Target, an SseB protein N-terminal domain-containing protein from Streptomycetaceae (possibly a single domain of it): MQYTGVGDALTLLAEFRAGLVLVPQISPGGPVWTGDQGGVRWIYAFTDEAELVSFATARAHQGGVLDYLTVYGARLLDVGVPAVGVPAGVALNVAGSMPMLFPPVRGIVPDAAAVDGR

Starting nanobody: QVQLVESGGGLVQAGGSLRLSCAASGYTSSISDYGWFRQAPGKEREGVAAMFTDAGGTLYADSVKGRFTISRDKGKNTVYLQMDSLKPEDTATYYCAAALSSQSNSYFDQWGQGTQVTVSS

This is the structural model for those sequences.
């Protein structure tokens, strides 16, 4: 049996989809934070408040950054990503020790939102 | 079963405003999320806005951010897209979509028929 990185990614994806994450908002009930990196729009997500606070501190943001919603990771991939209108993914815990990216590829995001050359 | 019907499209001058409505009927308690999409002639359909109905958050495409607002009427099964400062590039057929609470890879599986928005210069 040959080990591949794809198997690890699918396990992490399944765990992400089933878990609740915090998604920072610009204002209560309003738009969520996103950022651009490498031609992809990233929706920021965090496994807990400590990870969110680390992100807010690293970006030198104040007050309003602590507004957030809580959703299953699946909802970010299946609802959030398609709505952005450009290639998009989810960036998890980006200011922490174990950051993770869920890019706009088939098998991670809905096929209509994927940009891999299939 | 869920049905979505859009209304409120039309012809408007650049800089003007329109408000689209999406009335949901049928088994609407199963709807977890709403989205607005659009498709211009010769282009792929693209996302415009989404709302996480139970969690209360929103997302917008960059091209409409600050100009368009998705909202929902509490007590009615109606979601809106307020479109302000319209530009000719906003000309498209606009579709309402709903995600049901069941698991699916293609979870935006309830779609309206679309309403035309035409923005003249």
């Amino acid at each position: 049996m040959q080990y591949t990185g794809v198997g690890d990614a699918l396990t992490l994806l399944a765990e992400f989809r089933a878990g609740l994450v915090l998604v920072p908002q610009i204002s209560p009930g309003g738009p969520v934070w996103t950022g651009d990196q490498g031609g992809v729009r990233w929706i920021y997500a965090f496994t807990d408040e400590a990870e969110l606070v680390s992100f807010a501190t690293a970006r030198a943001h104040q007050g309003g950054v602590l507004d957030y919603l809580t959703v299953y990771g699946a909802r970010l991939l299946d609802v959030g990503v398609p709505a952005v209108g450009v290639p998009a993914g989810v960036a998890l815990n980006v200011a922490g020790s174990m950051p993770m990216l869920f890019p706009p590829v088939r098998g991670i995001v809905p096929d209509a939102a994927a940009v891999d050359g299939r | 079963q869920v049905q979505l019907v859009e209304s409120g499209g039309g012809l408007v001058q650049a800089g003007g405003s329109l408000r689209l409505s999406c009335a949901a009927s049928g088994y609407t308690s199963s709807i977890s999320d709403y989205g607005w999409f659009r498709q211009a002639p010769g282009k792929e359909r693209e996302g415009v806005a989404a709302m996480f109905t139970d969690a209360g958050g929103t997302l917008y495409a960059d091209s409409v951010k600050g100009r368009f607002t998705i909202s929902r009427d509490k007590g009615k099964n109606t979601v809106y897209l307020q479109m302000d400062s319209l530009k000719p590039e906003d000309t498209a057929t606009y579709y309402c979509a709903a995600a049901l609470s069941s698991q699916s890879n293609s979870y935006f599986d309830q779609w309206g028929q679309g309403t035309q928005v035409t923005v003249s210069s």

Residues are numbered sequentially along each chain, not by an antibody scheme. The site centers on a helical stretch of the target around R75, V79 and P82, with neighboring strands and a loop at G30 to V32. All three binder CDRs and some framework residues reach it. All structures and binding effects are computed, not measured.

## Design 1: A55->I

With A55->I, predicted binding is diminished. This CDR2 alanine only grazes target L69, T70 and V71, and the mutant has no reliable pose. A branched side chain may not fit beside that strand. The starting design remains the running best.

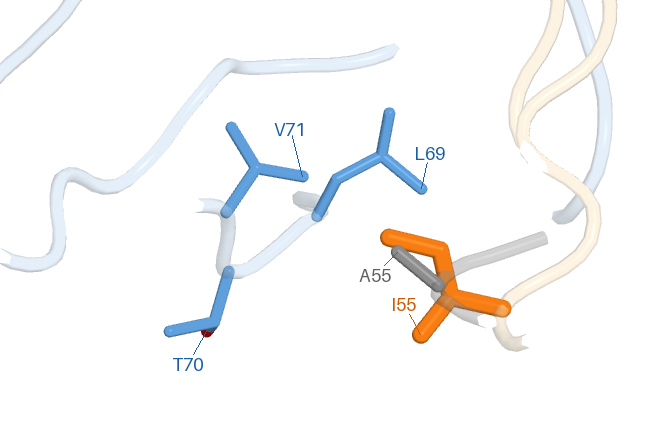
A55->I beside target L69, T70 and V71, with the old side chain gray, the new one orange and target residues blue. Throughout, dashed lines are the polar contacts of just the one model drawn; the text follows the consensus of the predictions, so the two can differ.

## Design 2: F108->Y

Variant F108->Y gives a predicted affinity gain. The CDR3 ring still rests on target V79, and the added hydroxyl is the likely source of a new hydrogen bond to that residue's backbone. Elsewhere, binder E44 forms a salt bridge with target R118, and binder Y107 settles against target P82 and P110. This becomes the running best.

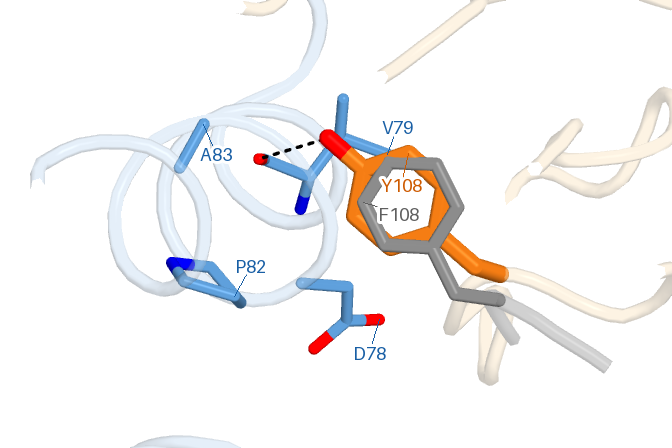
F108->Y with target D78, V79, P82 and A83.

## Design 3: F52->I and A99->L

Swap in F52->I and A99->L, and the binder is predicted to be much weaker. F52 in CDR2 lies against target R75, L76 and V79, while A99 in CDR3 just reaches V79. No dependable pose emerges. Loss of the ring, crowding by leucine, or both could be responsible.

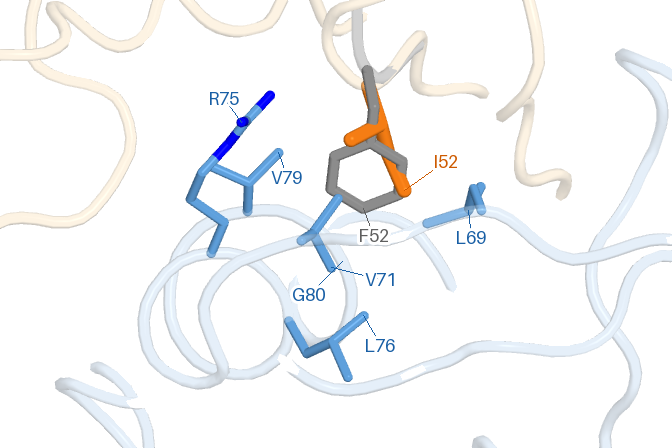
F52->I laid onto the earlier pose, with target L69, V71, R75, L76, V79 and G80.

## Design 4: N105->Y and Y107->L

In the N105->Y, Y107->L mutant, modelled binding is greatly diminished. Within CDR3, N105 brushes target R17 and D78, and Y107 covers target P82 and P110. The mutant cannot be placed with confidence, and the two effects cannot be separated.

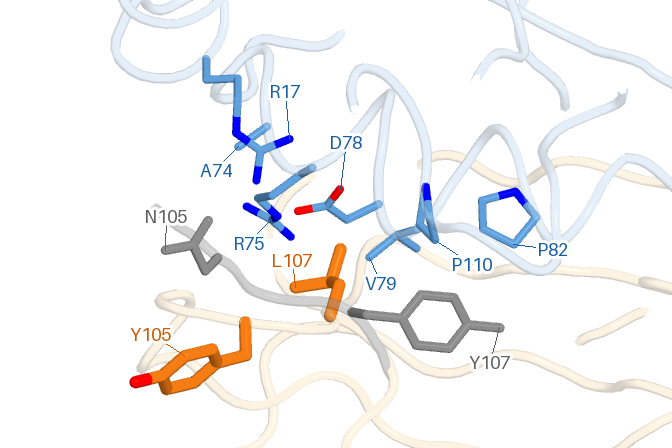
N105->Y and Y107->L with target R17, A74, R75, D78, V79, P82 and P110.

## Design 5: D33->G

Variant D33->G shows a predicted affinity loss. The CDR1 aspartate pairs with target R75 and leans on V79, whereas glycine keeps only a faint V79 contact. Binder S32 now rests on R75, but the E44 bridge to target R118 also disappears. The missing charge pairs plausibly explain the loss.

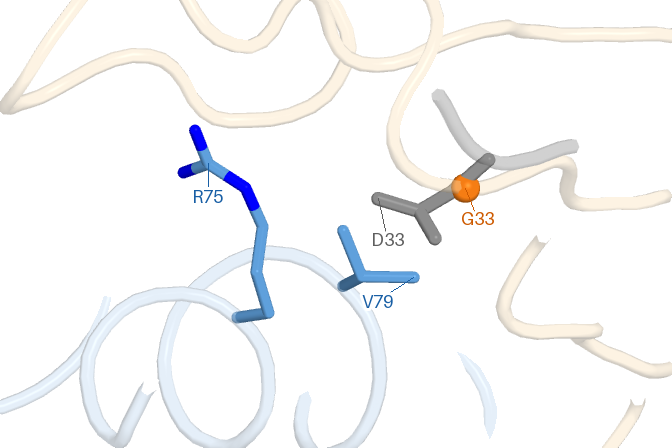
D33->G with target R75 and V79.

## Design 6: A50->L

Swapping in A50->L leaves a far weaker predicted binder, with no credible pose. The CDR2 alanine lightly touches target V79 and A83, and there is probably too little room there for leucine.

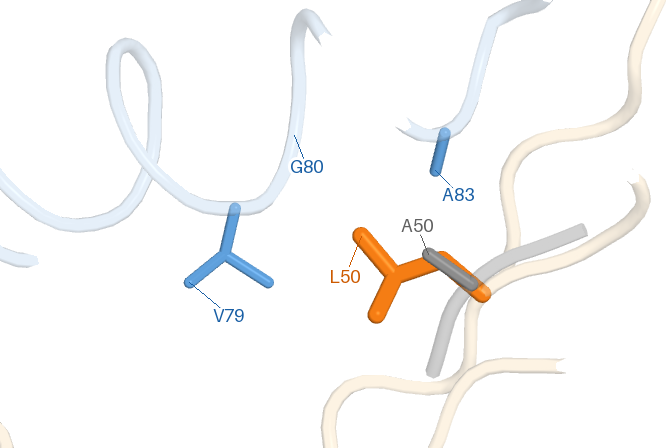
A50->L with target V79, G80 and A83.

## Design 7: D33->T

With D33->T, computed binding is reduced. Threonine retains the packing on target V79 but not the salt bridge to R75. Elsewhere, binder A99 gains and F52 loses contact with V79, the A55 backbone bonds to target Q25, and binder D62 moves clear of the like-charged target D36. Both neutral replacements fare worse, suggesting that the charge at position 33 matters.

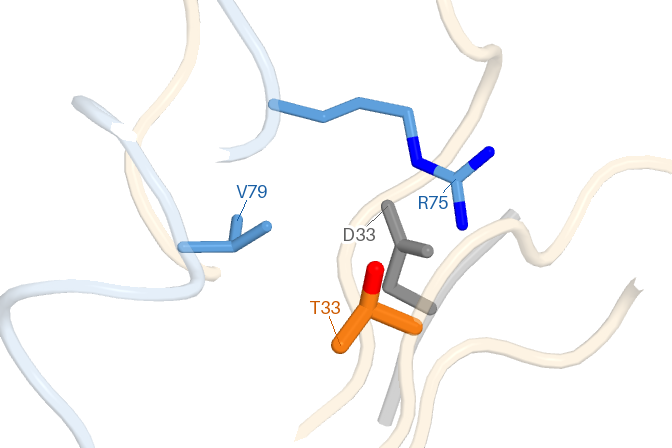
D33->T with target R75 and V79.

## Design 8: L59->W

Variant L59->W brings a large loss of predicted affinity. The CDR2 leucine nestles among target V32, I43 and G80, while the tryptophan variant finds no convincing pose. This hydrophobic patch may be too confined for an indole ring.

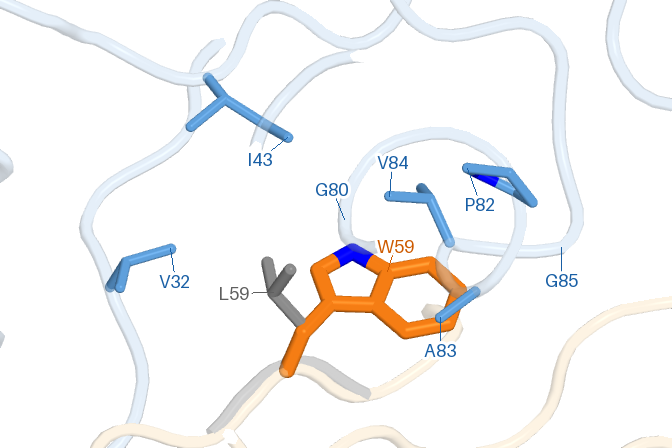
L59->W laid onto the earlier pose, with target V32, I43, G80, P82, A83, V84 and G85.

## Design 9: D33->A and L59->E

Swap in D33->A and L59->E, and the binder is expected to be much weaker. The mutations remove the acid that pairs with target R75 and put a charge where leucine meets target V32, I43 and G80. Either could account for the lack of a reliable pose.

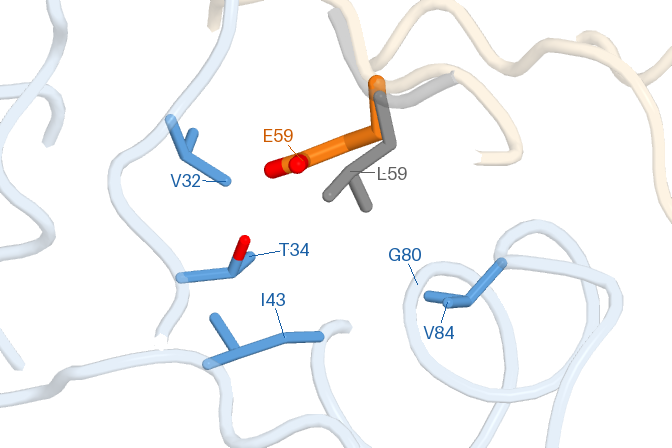
L59->E laid onto the earlier pose, with target V32, T34, I43, G80 and V84.

## Design 10: Y108->K

In the Y108->K mutant, predicted binding drops sharply, and the placement becomes uncertain. Tyrosine both covers target V79 and bonds to its backbone. A flexible, charged lysine is probably a poor substitute for a ring on this nonpolar surface.

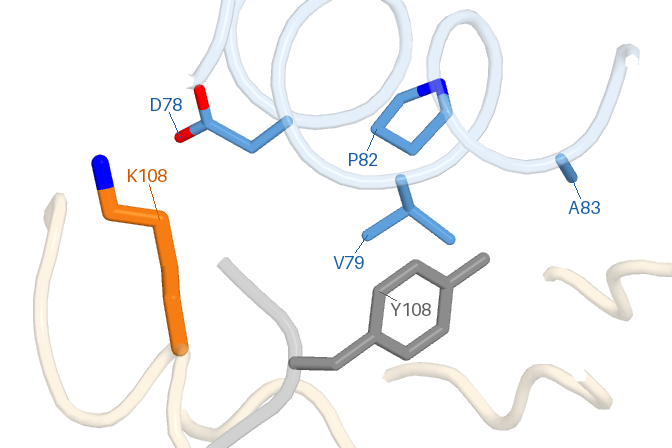
Y108->K with target D78, V79, P82 and A83.

## Design 11: F52->R

Variant F52->R causes a large predicted affinity loss, with no trustworthy pose. Phenylalanine lies on target R75, L76 and V79. Arginine would bring a positive charge next to R75 and into a greasy patch, both likely to be unfavorable.

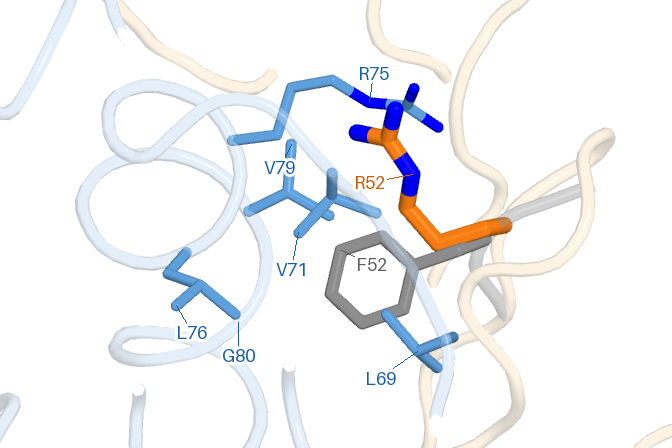
F52->R laid onto the earlier pose, with target L69, V71, R75, L76, V79 and G80.

## Design 12: S32->N and L59->Q

Swapping in S32->N and L59->Q yields a much weaker binder in the model. The backbone of S32 in CDR1 bonds to target R75, and L59 contacts target V32, I43 and G80. The mutant has no dependable pose. A polar amide on that hydrophobic patch is a plausible cause, although neither mutation is tested alone.

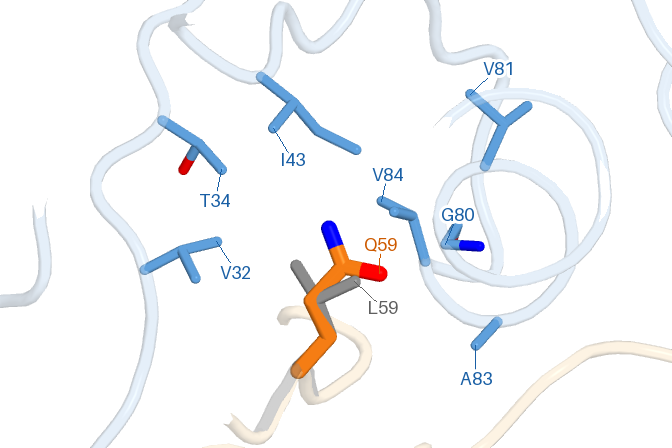
L59->Q laid onto the earlier pose, with target V32, T34, I43, G80, V81, A83 and V84.

## Design 13: S32->Q

With S32->Q, predicted binding is enhanced. The backbone hydrogen bond to target R75 gives way to packing against the same arginine, perhaps because the longer glutamine can lie alongside it. The running best now carries Q32 and Y108.

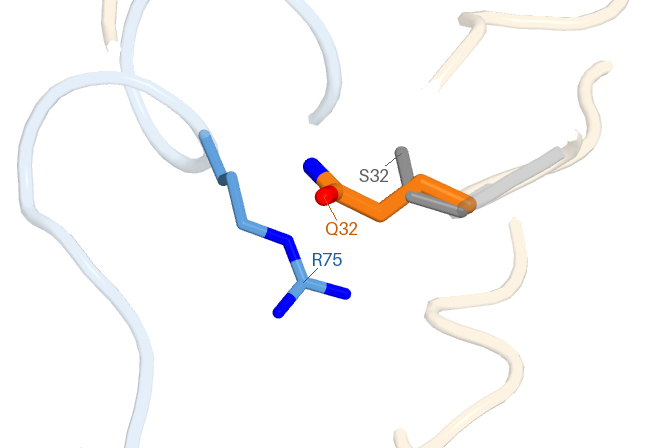
S32->Q with target R75.

## Design 14: Y107->G

Variant Y107->G leaves predicted affinity about level. The ring's contacts with target P82 and P110 vanish, and glycine only skims target D78. Those contacts appear dispensable, so losing them is unlikely to explain design 4 by itself. The running best keeps Y107.

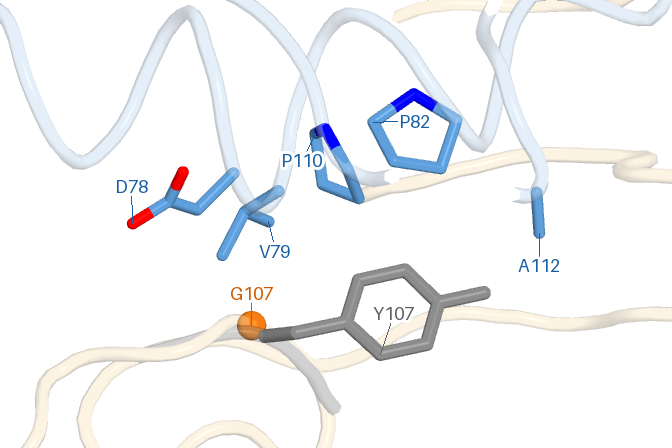
Y107->G with target D78, V79, P82, P110 and A112.

## Design 15: F52->W and T53->P

Swap in F52->W and T53->P, and the binder is predicted to be much stronger. In the running best, F52 contacts target R75 and V79. Tryptophan extends this to V71, L76 and G80 and hydrogen-bonds to the R75 backbone. Proline has no persistent target contact, where threonine grazed R75. Binder G56 also gains a backbone bond to target Q25, and L59 reaches target A83.

The contacts point to the larger ring, but proline may help shape CDR2, and neither mutation is isolated. Both enter the running best.

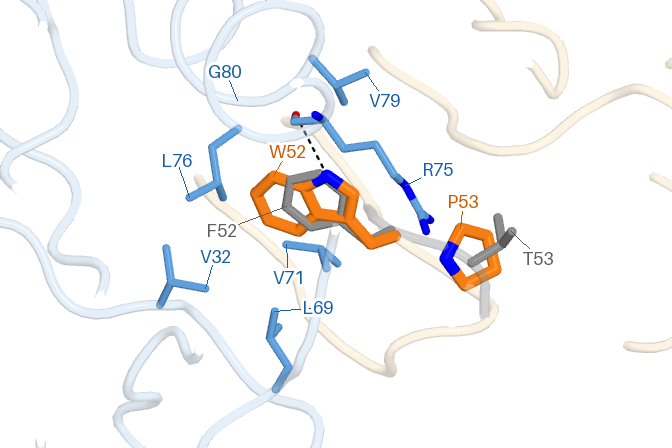
F52->W and T53->P with target V32, L69, V71, R75, L76, V79 and G80.

## Design 16: G56->H and S104->E

In the G56->H, S104->E mutant, computed binding is greatly diminished and no reliable pose remains. G56 in CDR2 bonds through its backbone to target Q25, and S104 in CDR3 sits at the edge of target R17. The loop may need glycine's flexibility, but the glutamate could equally be responsible.

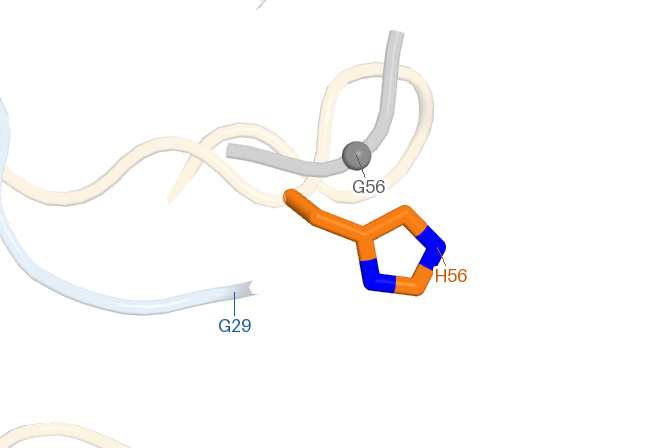
G56->H with target G29.

## Final design and target preferences

Design 15 is the best overall, combining S32->Q, F52->W, T53->P and F108->Y. It has a confidently modelled interface and far better predicted binding than the start.

Final sequence: QVQLVESGGGLVQAGGSLRLSCAASGYTSSIQDYGWFRQAPGKEREGVAAMWPDAGGTLYADSVKGRFTISRDKGKNTVYLQMDSLKPEDTATYYCAAALSSQSNSYYDQWGQGTQVTVSS

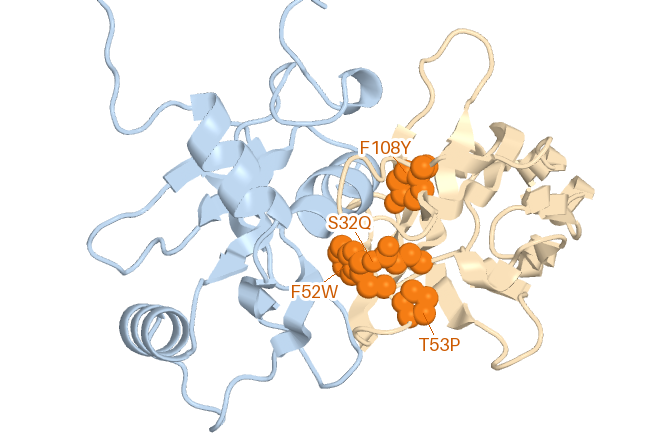
The final complex, with the target pale blue, the binder pale orange and side chains that differ from the start as orange spheres.

The predictions favor a binder that surrounds target R75 and V79. At R75, they favor an acid at binder position 33 and glutamine at 32, with D54 also forming a salt bridge. They favor aromatic rings that can also hydrogen-bond to the target backbone: tyrosine at 108 and tryptophan at 52, the latter tested only alongside P53. Position 59 fares best as leucine on the patch around target V32 and I43. Binder T58 pairs with the backbone of target G30 and V32, and binder E44 and D62 form salt bridges with target R118 and R41, though these three positions are untested. The ring at 107 appears optional.

The predictions argue against added bulk at binder positions 50, 55 and 59, positive charge at 52 or 108, and removal of the acid at 33. Polar residues at 59 also look unfavorable, although that evidence comes only from double mutants.